# Nanobody recognition of an ABM domain-containing protein

A lysine on a helix of the target, an ABM domain-containing protein, is the landmark of this site. The starting nanobody surrounds it with aromatic, acidic and polar side chains from its CDR2 loop, while CDR3 lies across the same helix and a neighbouring strand.

Target sequence: MKEKLVVVATVIAHQGKEDQLREALLELVSFAKTEPGFVQYDLHVSLERSGEFVFYEIWEDEQSLDLHNNTDSMKAFGAKAGQWIQSVTLNKYKRIS

Starting nanobody: EVQLLESGGGEVQPGGSLRLSCAASGFTFSSYDMSWYRQAPGKQREWVSHIFPDGTTNYAESVKGRFTISRDNAKNTLYLQMSSLRAEDTAVYYCARSDGGSFFALDVWGQGTLVTVKP

Structure prediction before any mutation:
């Protein structure tokens, strides 16, 4: 029985680009839900820090995540939104409960 | 040990050209997304360009048509060809590696190379 891959990604917008980034991230959510190996892909906005967003993601395996990150839609997102992103931190987990 | 070392920075006049290099070691270079970032004095570090393992490239709007990112996988080297340089391009330029799970999540950075565009 193979455990699924959990990903927590924090995305911080450059000052003044928060709304543009939010819209682009929401478009990305819609795309991710159609991908092979998709299990969960939820976007959250910080209640405490303006311009901070968090993805909670579950993928079937690391290969599925790698495919996601190399799709034409992800490349298009990067070309459009890369200039609005201050930083991204990504952490990978396995559930243990 | 994973390492990135930038070189090629220097002083140049407006309209000039420079080519930056980033020597990579300690990992399978050809498998990783690579990026250039820059930081001007008093400003936040900003994305400049990105290249995927398959050679697809993306650019910030401010540098499109003037900068070209490329990679030589046989030499484990990332390049940034800069042309039509402007005063606003003055910055420390960094190469960075994506962590393999997200294209903008950078886990390894070089120490930077300074580019100064002077009148």
């Amino acid at each position: 029985m193979k455990e699924k891959l959990v990903v927590v990604a924090t995305v911080i917008a450059h000052q003044g680009k928060e709304d543009q980034l939010r819209e682009a991230l929401l478009e990305l959510v819609s795309f991710a839900k159609t991908e092979p190996g998709f299990v969960q892909y939820d976007l959250h906005v910080s209640l405490e820090r303006s311009g901070e967003f968090v993805f909670y993601e579950i993928w079937e395996d690391e290969q599925s995540l790698d495919l996601h990150n190399n799709t034409d839609s992800m490349k298009a997102f990067g070309a459009k939104a890369g200039q609005w992103i201050q930083s991204v931190t990504l952490n990978k987990y396995k559930r243990i409960s | 040990e994973v390492q990135l070392l930038e070189s090629g920075g220097g002083e140049v006049q407006p309209g000039g050209s420079l080519r930056l290099s980033c020597a990579a070691s300690g990992f399978t270079f050809s498998s990783y997304d690579m990026s250039w970032y820059r930081q001007a004095p008093g400003k936040q570090r900003e994305w400049v360009s990105h290249i995927f393992p398959d050679g697809t490239t993306n650019y910030a709007e401010s540098v499109k048509g003037r900068f070209t990112i490329s990679r030589d996988n046989a030499k484990n080297t990332l390049y940034l060809q800069m042309s039509s340089l402007r005063a606003e391009d003055t910055a420390v330029y960094y190469c960075a590696r994506s962590d393999g799970g997200s294209f903008f999540a950078l886990d390894v950075w070089g120490q930077g190379t300074l580019v100064t565009v002077k009148p």

All structures are computed, and each effect on binding is a judgement drawn from the modelled interface rather than a measurement. Residues are numbered sequentially along each chain, not by an antibody scheme. Every change is made in the nanobody, on the current lead, meaning the best design so far.

1. Phe52→Leu/Phe104→Ser removes two aromatic rings. Phe52 in CDR2 rests against target Lys75, and Phe104 in CDR3 covers target Gly78, Gly82, Ile85 and Val88. The mutant comes out far behind the starting design in the prediction and cannot be placed reliably on the target. Lost nonpolar packing is the likely cause, though either change could be responsible.

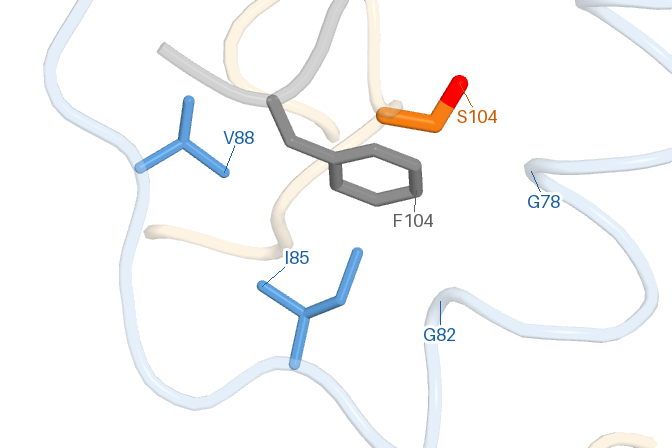
Phe104→Ser beside target Gly78, Gly82, Ile85 and Val88, with the old side chain gray, the new one orange and target residues blue. Only one of the repeated predictions is pictured each time, with dashes for its possible hydrogen bonds; the description keeps to bonds found in a majority of the models.

2. Asn58→Leu replaces a CDR2 amide that hydrogen-bonds to the backbone of target Lys75 and touches Ala79. Predicted affinity increases, and this mutant becomes the current lead. Leucine gives up the hydrogen bond and lies against target Gly78 and Ala79. These small residues leave the helix surface open, and covering it with hydrocarbon is probably worth more than the polar contact.

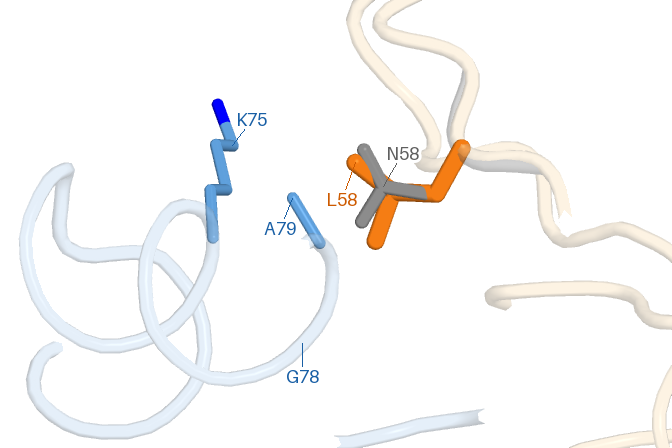
Asn58→Leu with target Lys75, Gly78 and Ala79.

3. Gly100→Lys/Phe104→Gly adds one CDR3 side chain and removes another. In the current lead, the Gly100 backbone hydrogen-bonds to target Asn69, and Phe104 meets target Gly82, Ile85 and Val88. The mutant is predicted to bind far worse, with no dependable bound structure. Uncovering the nonpolar patch is a plausible cause, although the two changes are not separated here.

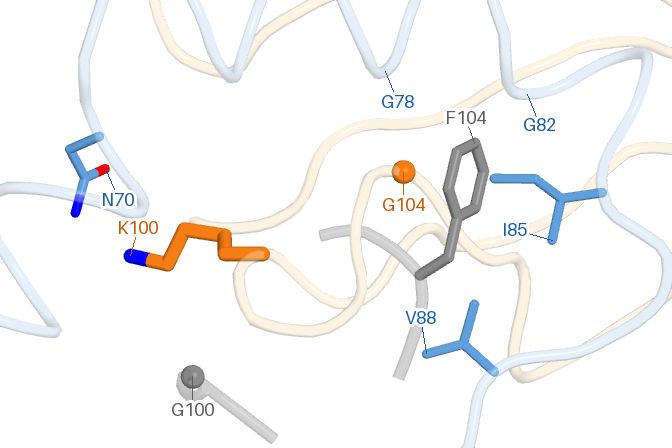
Gly100→Lys/Phe104→Gly with target Asn70, Gly78, Gly82, Ile85 and Val88.

4. Thr56→Val/Ser102→Asp alters a CDR2 threonine lying against target Lys75 and a CDR3 serine that grazes target Asn69, Val88 and Leu90. Predicted affinity decreases. Val56 keeps the lysine contact, while Asp102 hydrogen-bonds to target Tyr41 and His68 but sits close to the like-charged Glu57. Nanobody Phe103 leaves target Gly78 for Val11, Leu28 and Phe55, and nanobody Phe104 loses target Val88. Charge repulsion and a displaced loop may outweigh the new bonds.

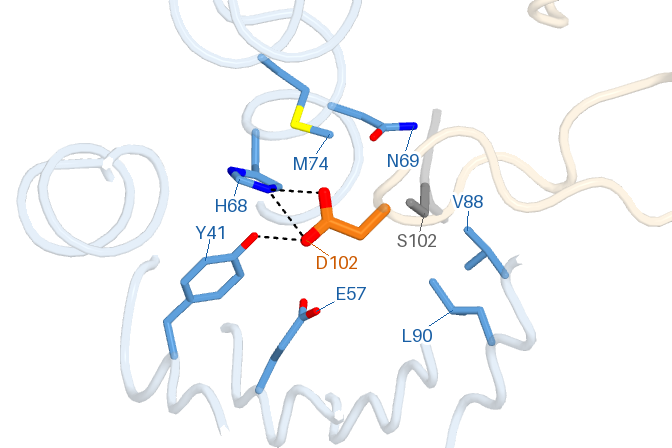
Ser102→Asp with target Tyr41, Glu57, His68, Asn69, Val88 and Leu90.

5. Asp54→Tyr exchanges the CDR2 carboxylate that forms a salt bridge with target Lys75 for a neutral ring. The mutant falls far behind the current lead in the prediction, and its position on the target is uncertain. Tyrosine is bulkier and cannot balance the lysine's charge, which suggests that a compact ion pair matters here.

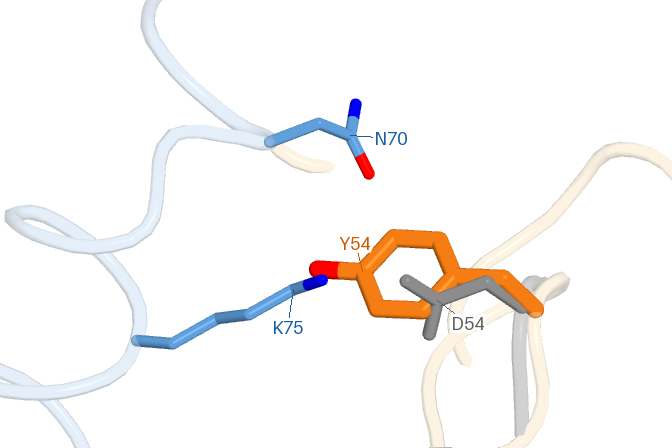
Asp54→Tyr, overlaid on the current lead's pose, with target Asn70 and Lys75.

6. Asp99→Arg reverses the charge of a CDR3 residue that only skims target Leu90 and Lys92. A large decrease in predicted affinity follows. Arginine lies against target Leu90 and hydrogen-bonds to its backbone, but a backbone hydrogen bond between nanobody Glu61 and target Gln83 disappears. A long cation may be unwelcome near target Lys92, though the contacts alone do not explain so large a loss.

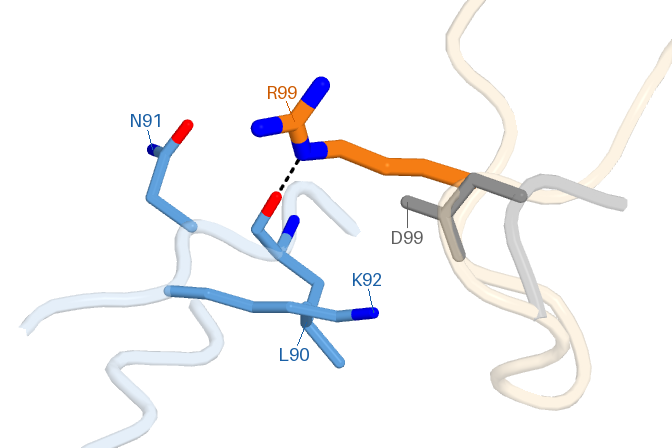
Asp99→Arg with target Leu90, Asn91 and Lys92.

7. Phe52→Gln puts a flexible amide in place of the ring that rests on target Lys75. The mutant is predicted to bind much worse, and no trustworthy complex emerges. Because this change stands alone, it points to the ring itself, which probably offers a flat face to the hydrocarbon stem of the lysine.

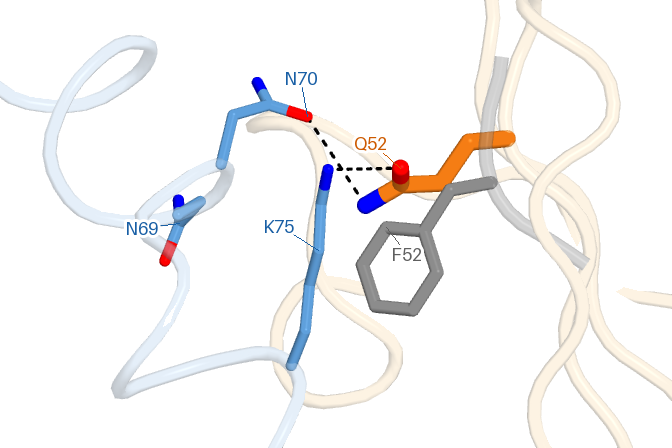
Phe52→Gln with target Asn69, Asn70 and Lys75.

8. Phe52→Glu replaces the same ring on target Lys75 with a negative charge. Predicted affinity decreases sharply, leaving the binding geometry unresolved. An opposite charge is apparently no substitute for aromatic packing, perhaps because nanobody Asp54 already supplies the lysine's ionic partner.

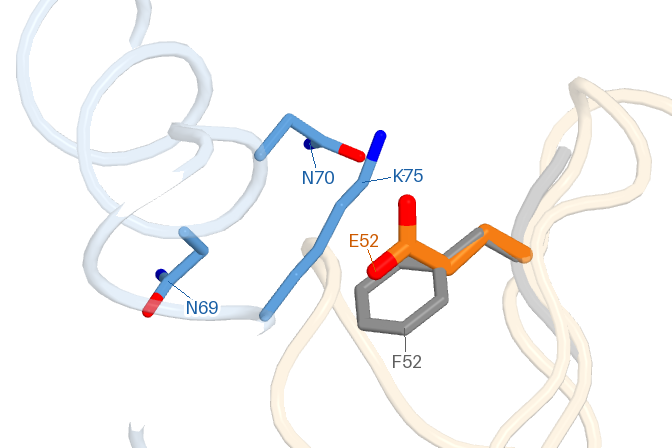
Phe52→Glu, overlaid on the current lead's pose, with target Asn69, Asn70 and Lys75.

9. Phe104→Val/Ala105→Met redistributes nonpolar bulk within CDR3. Phe104 covers target Gly82, Ile85 and Val88, and Ala105 also touches that valine. The pair comes out far behind in the prediction, without a reliable placement. Valine may be too short to span the patch, or methionine too large for the alanine's space, so hydrophobicity alone seems insufficient.

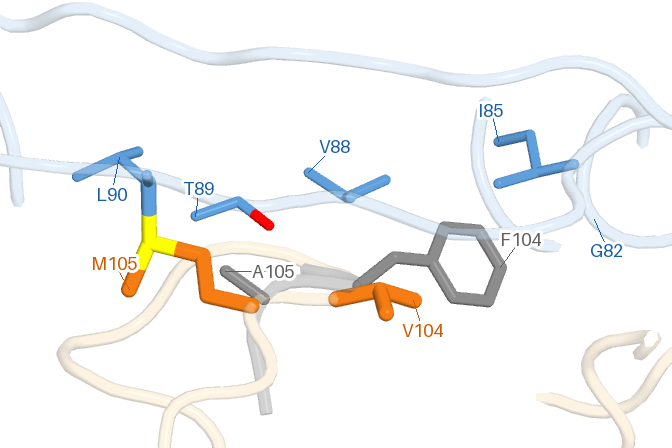
Phe104→Val/Ala105→Met with target Gly82, Ile85, Val88, Thr89 and Leu90.

10. Thr56→Arg/Leu58→Glu brings charges into CDR2, where Thr56 touches target Lys75 and Leu58 covers target Gly78 and Ala79. This mutant is predicted to bind far worse, and its contacts cannot be assigned with confidence. Arginine could repel the lysine, and glutamate would have to shed water against an uncharged surface. Either might account for the result.

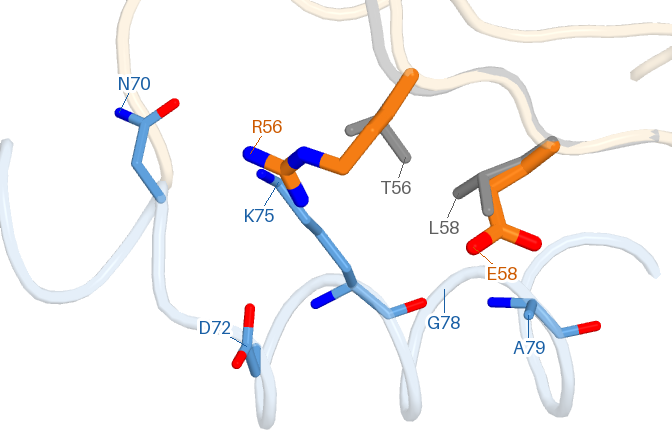
Thr56→Arg/Leu58→Glu, overlaid on the current lead's pose, with target Asn70, Asp72, Lys75, Gly78 and Ala79.

11. Asp54→Glu/Phe104→Trp enlarges both the acid paired with target Lys75 and the ring on target Gly82, Ile85 and Val88. The prediction puts the mutant far behind. Glu54 retains the salt bridge, but nanobody Thr56 loses touch with the lysine. Trp104 keeps target Ile85 while trading Gly82 and Val88 for Phe77 and Gly78. At one or both positions, size appears to matter even when chemical class is preserved.

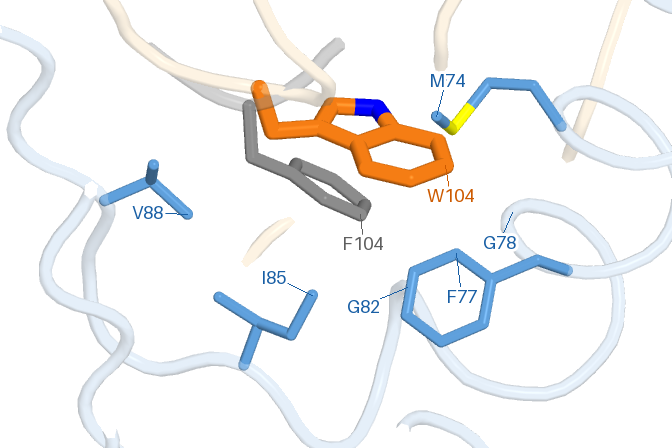
Phe104→Trp with target Phe77, Gly78, Gly82, Ile85 and Val88.

12. Leu58→Thr/Phe103→Asn makes two side chains smaller and more polar. Leu58 sits on target Gly78 and Ala79, and Phe103 in CDR3 on target Met74 and Gly78. Predicted affinity decreases greatly, and the complex has no well-defined arrangement. Both changes withdraw hydrocarbon from the same helix face, a likely cost that cannot be divided between them.

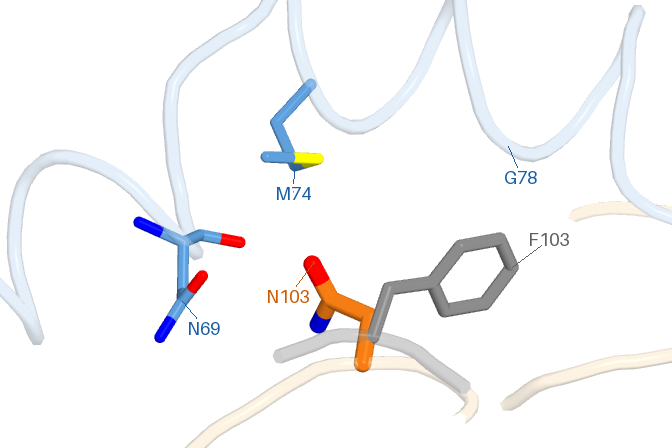
Phe103→Asn with target Asn69, Met74 and Gly78.

13. Ser102→Phe installs a ring where serine lightly brushes target Asn69, Val88 and Leu90. The mutant comes out about level in the prediction, and the current lead is retained. Phe102 settles against target Met74, Phe77 and Val88. The added packing brings no clear benefit, for reasons the contacts do not reveal.

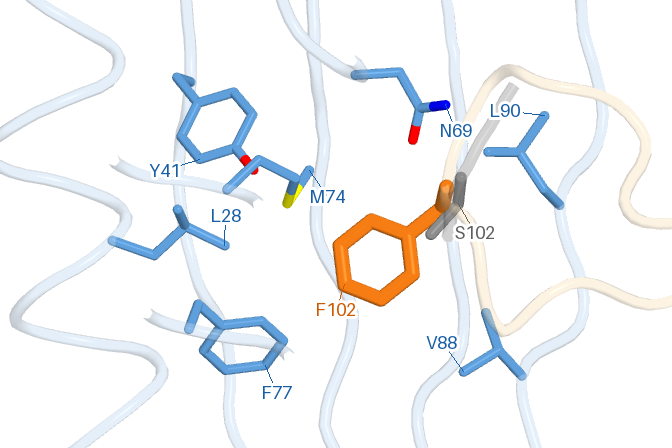
Ser102→Phe with target Asn69, Met74, Phe77, Val88 and Leu90.

14. Asp54→Glu/Gly101→Ser lengthens the partner of target Lys75 and adds a side chain where the CDR3 backbone hydrogen-bonds to target Asn69. The mutant is predicted to bind much worse. Both interactions survive, and Ser101 also touches target Leu90 and hydrogen-bonds to Lys92, but the backbone bond between nanobody Glu61 and target Gln83 is lost. These contacts explain the result poorly. Glu54, shared with mutant 11, is a suspect but is not tested alone.

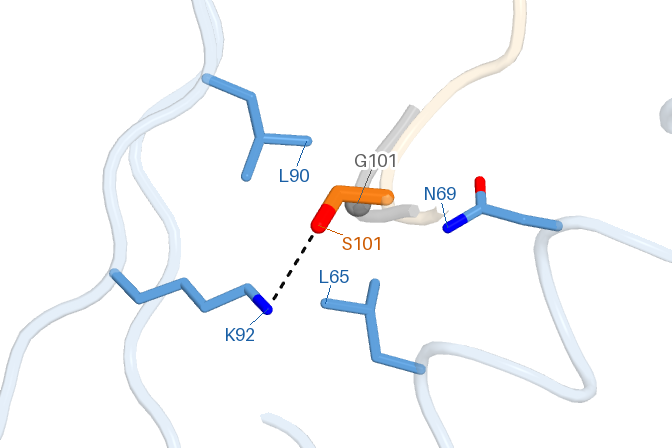
Gly101→Ser with target Leu65, Asn69, Leu90 and Lys92.

15. Leu58→Ile/Gly100→Lys reshapes the side chain on target Gly78 and Ala79 and replaces a glycine whose backbone bonds to target Asn69. The mutant comes out ahead in the prediction, and both changes pass into the current lead. Each position keeps its contacts, and nanobody Asp99 gains a salt bridge with target Lys92. Isoleucine may fit the helix more closely, or replacing glycine may steady CDR3. The result also suggests that losing Phe104 is the main liability in mutant 3.

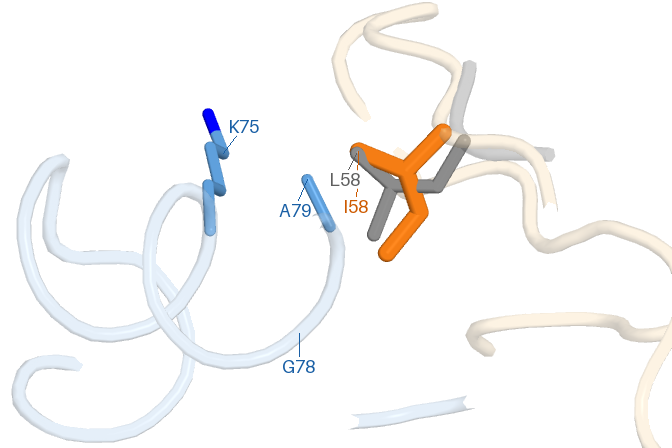
Leu58→Ile with target Lys75, Gly78 and Ala79.

16. Asp99→Ile/Phe103→Val removes that salt bridge to target Lys92 and shrinks the residue on target Met74 and Gly78. Predicted affinity increases, making this the current lead. Ile99 and nanobody Ser102 now rest on target Leu90, and Val103 keeps target Met74. The backbone of nanobody Lys100 switches its hydrogen bond from target Asn69 to Lys92. Closer seating of CDR3 along the strand may repay the lost ion pair, though neither change can be credited alone.

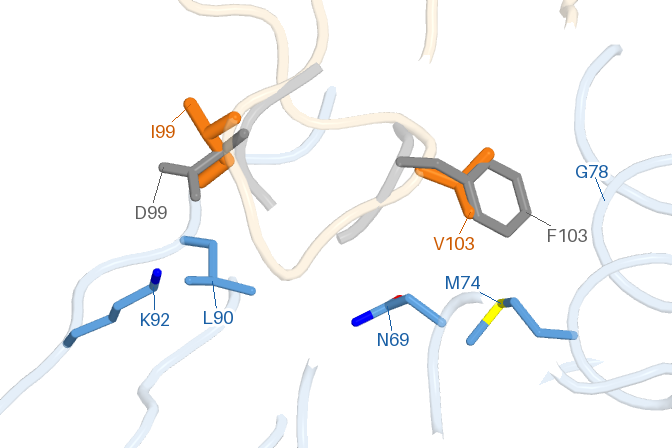
Asp99→Ile/Phe103→Val with target Asn69, Met74, Gly78, Leu90 and Lys92.

17. Phe52→Asp substitutes a short acid for the ring against target Lys75. The mutant is predicted to bind far worse than the current lead and has no convincing bound position. As with glutamine and glutamate, a polar group seems unable to replace the ring's broad surface.

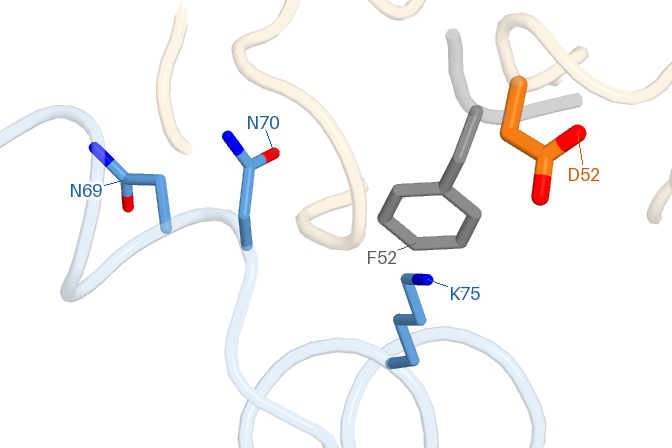
Phe52→Asp with target Asn69, Asn70 and Lys75.

18. Asp54→Ser/Ser102→Asn neutralizes the ionic partner of target Lys75 and enlarges the serine now touching target Leu90. Predicted affinity decreases steeply, and the interface is too uncertain to describe. Loss of the salt bridge would agree with mutant 5, although the asparagine may also contribute.

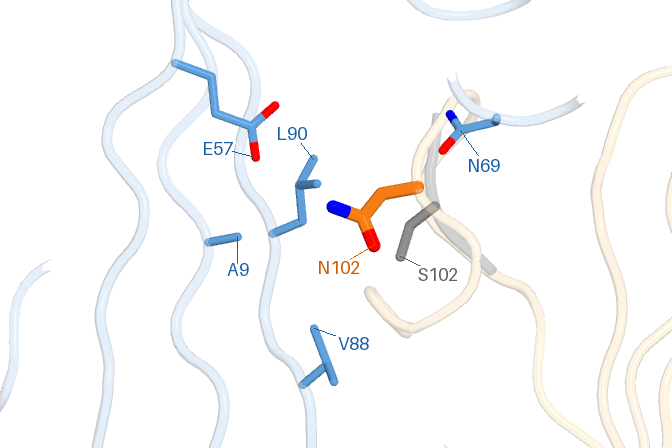
Ser102→Asn with target Ala9, Glu57, Asn69, Val88 and Leu90.

19. Ile58→Phe places an aromatic ring where isoleucine covers target Gly78 and Ala79. The mutant comes out far behind in the prediction. Phenylalanine touches the same residues, but contacts elsewhere shift. Nanobody Glu61 and Gly101 lose backbone hydrogen bonds with target Gln83 and Asn69, respectively, and nanobody Ile99 leaves target Leu90, while the backbone of nanobody Val103 picks up target Asn69. The larger ring probably pushes the nanobody out of its close fit.

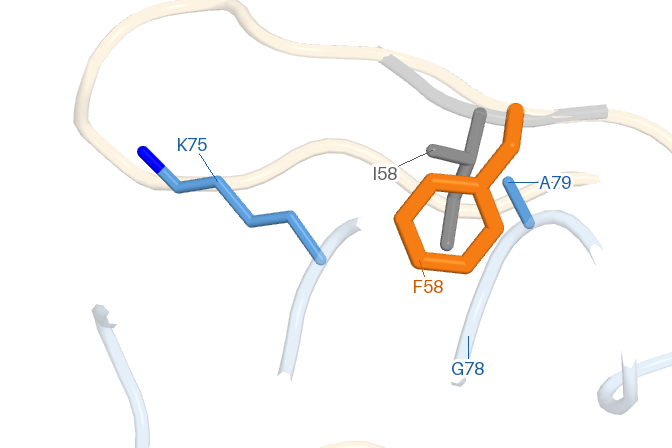
Ile58→Phe with target Lys75, Gly78 and Ala79.

The best design overall is mutant 16. It carries Asn58→Ile/Asp99→Ile/Gly100→Lys/Phe103→Val and is predicted to bind far better than the starting nanobody.

Final nanobody: EVQLLESGGGEVQPGGSLRLSCAASGFTFSSYDMSWYRQAPGKQREWVSHIFPDGTTIYAESVKGRFTISRDNAKNTLYLQMSSLRAEDTAVYYCARSIKGSVFALDVWGQGTLVTVKP

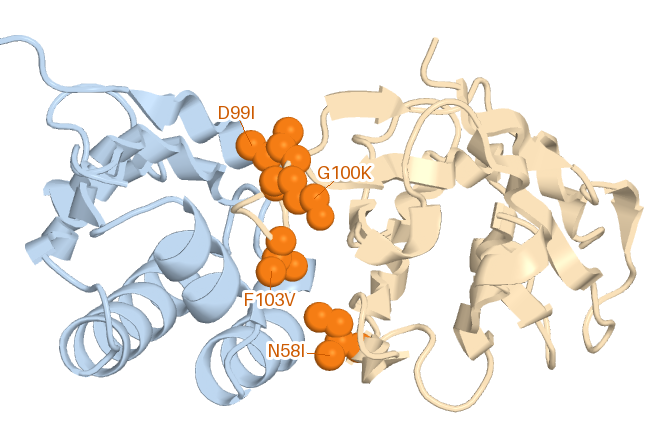
The final complex, with the target pale blue, the nanobody pale orange and the side chains that differ from the start as orange spheres.

The predictions favor a binder that holds target Lys75 with a phenylalanine at position 52 and an aspartate at 54, with Thr56 alongside. They also favor a medium-sized aliphatic residue, leucine or isoleucine, at position 58 over target Gly78 and Ala79. Phenylalanine at 104 appears to suit the patch formed by target Gly78, Gly82, Ile85 and Val88, although that evidence comes entirely from paired changes.

Around this core, the favored CDR3 combines Ile99 on target Leu90 with Val103 on target Met74, and uses the backbone at positions 100 and 101 to bond to target Lys92 and Asn69. Position 102 accepts serine or, in the one setting tried, phenylalanine. Framework residues Gln44, Trp47 and Glu61, left unvaried, complete the modelled interface at target His14, Gly82 and Gln83.

The predictions argue against polar residues at 52, tyrosine at 54, phenylalanine at 58 and arginine at 99. Less directly, they discourage other replacements at 54, any resizing of 104, and an acid at 102 near target Glu57. On this surface they favor side chains of fitting size and shape over the mere addition of contacts.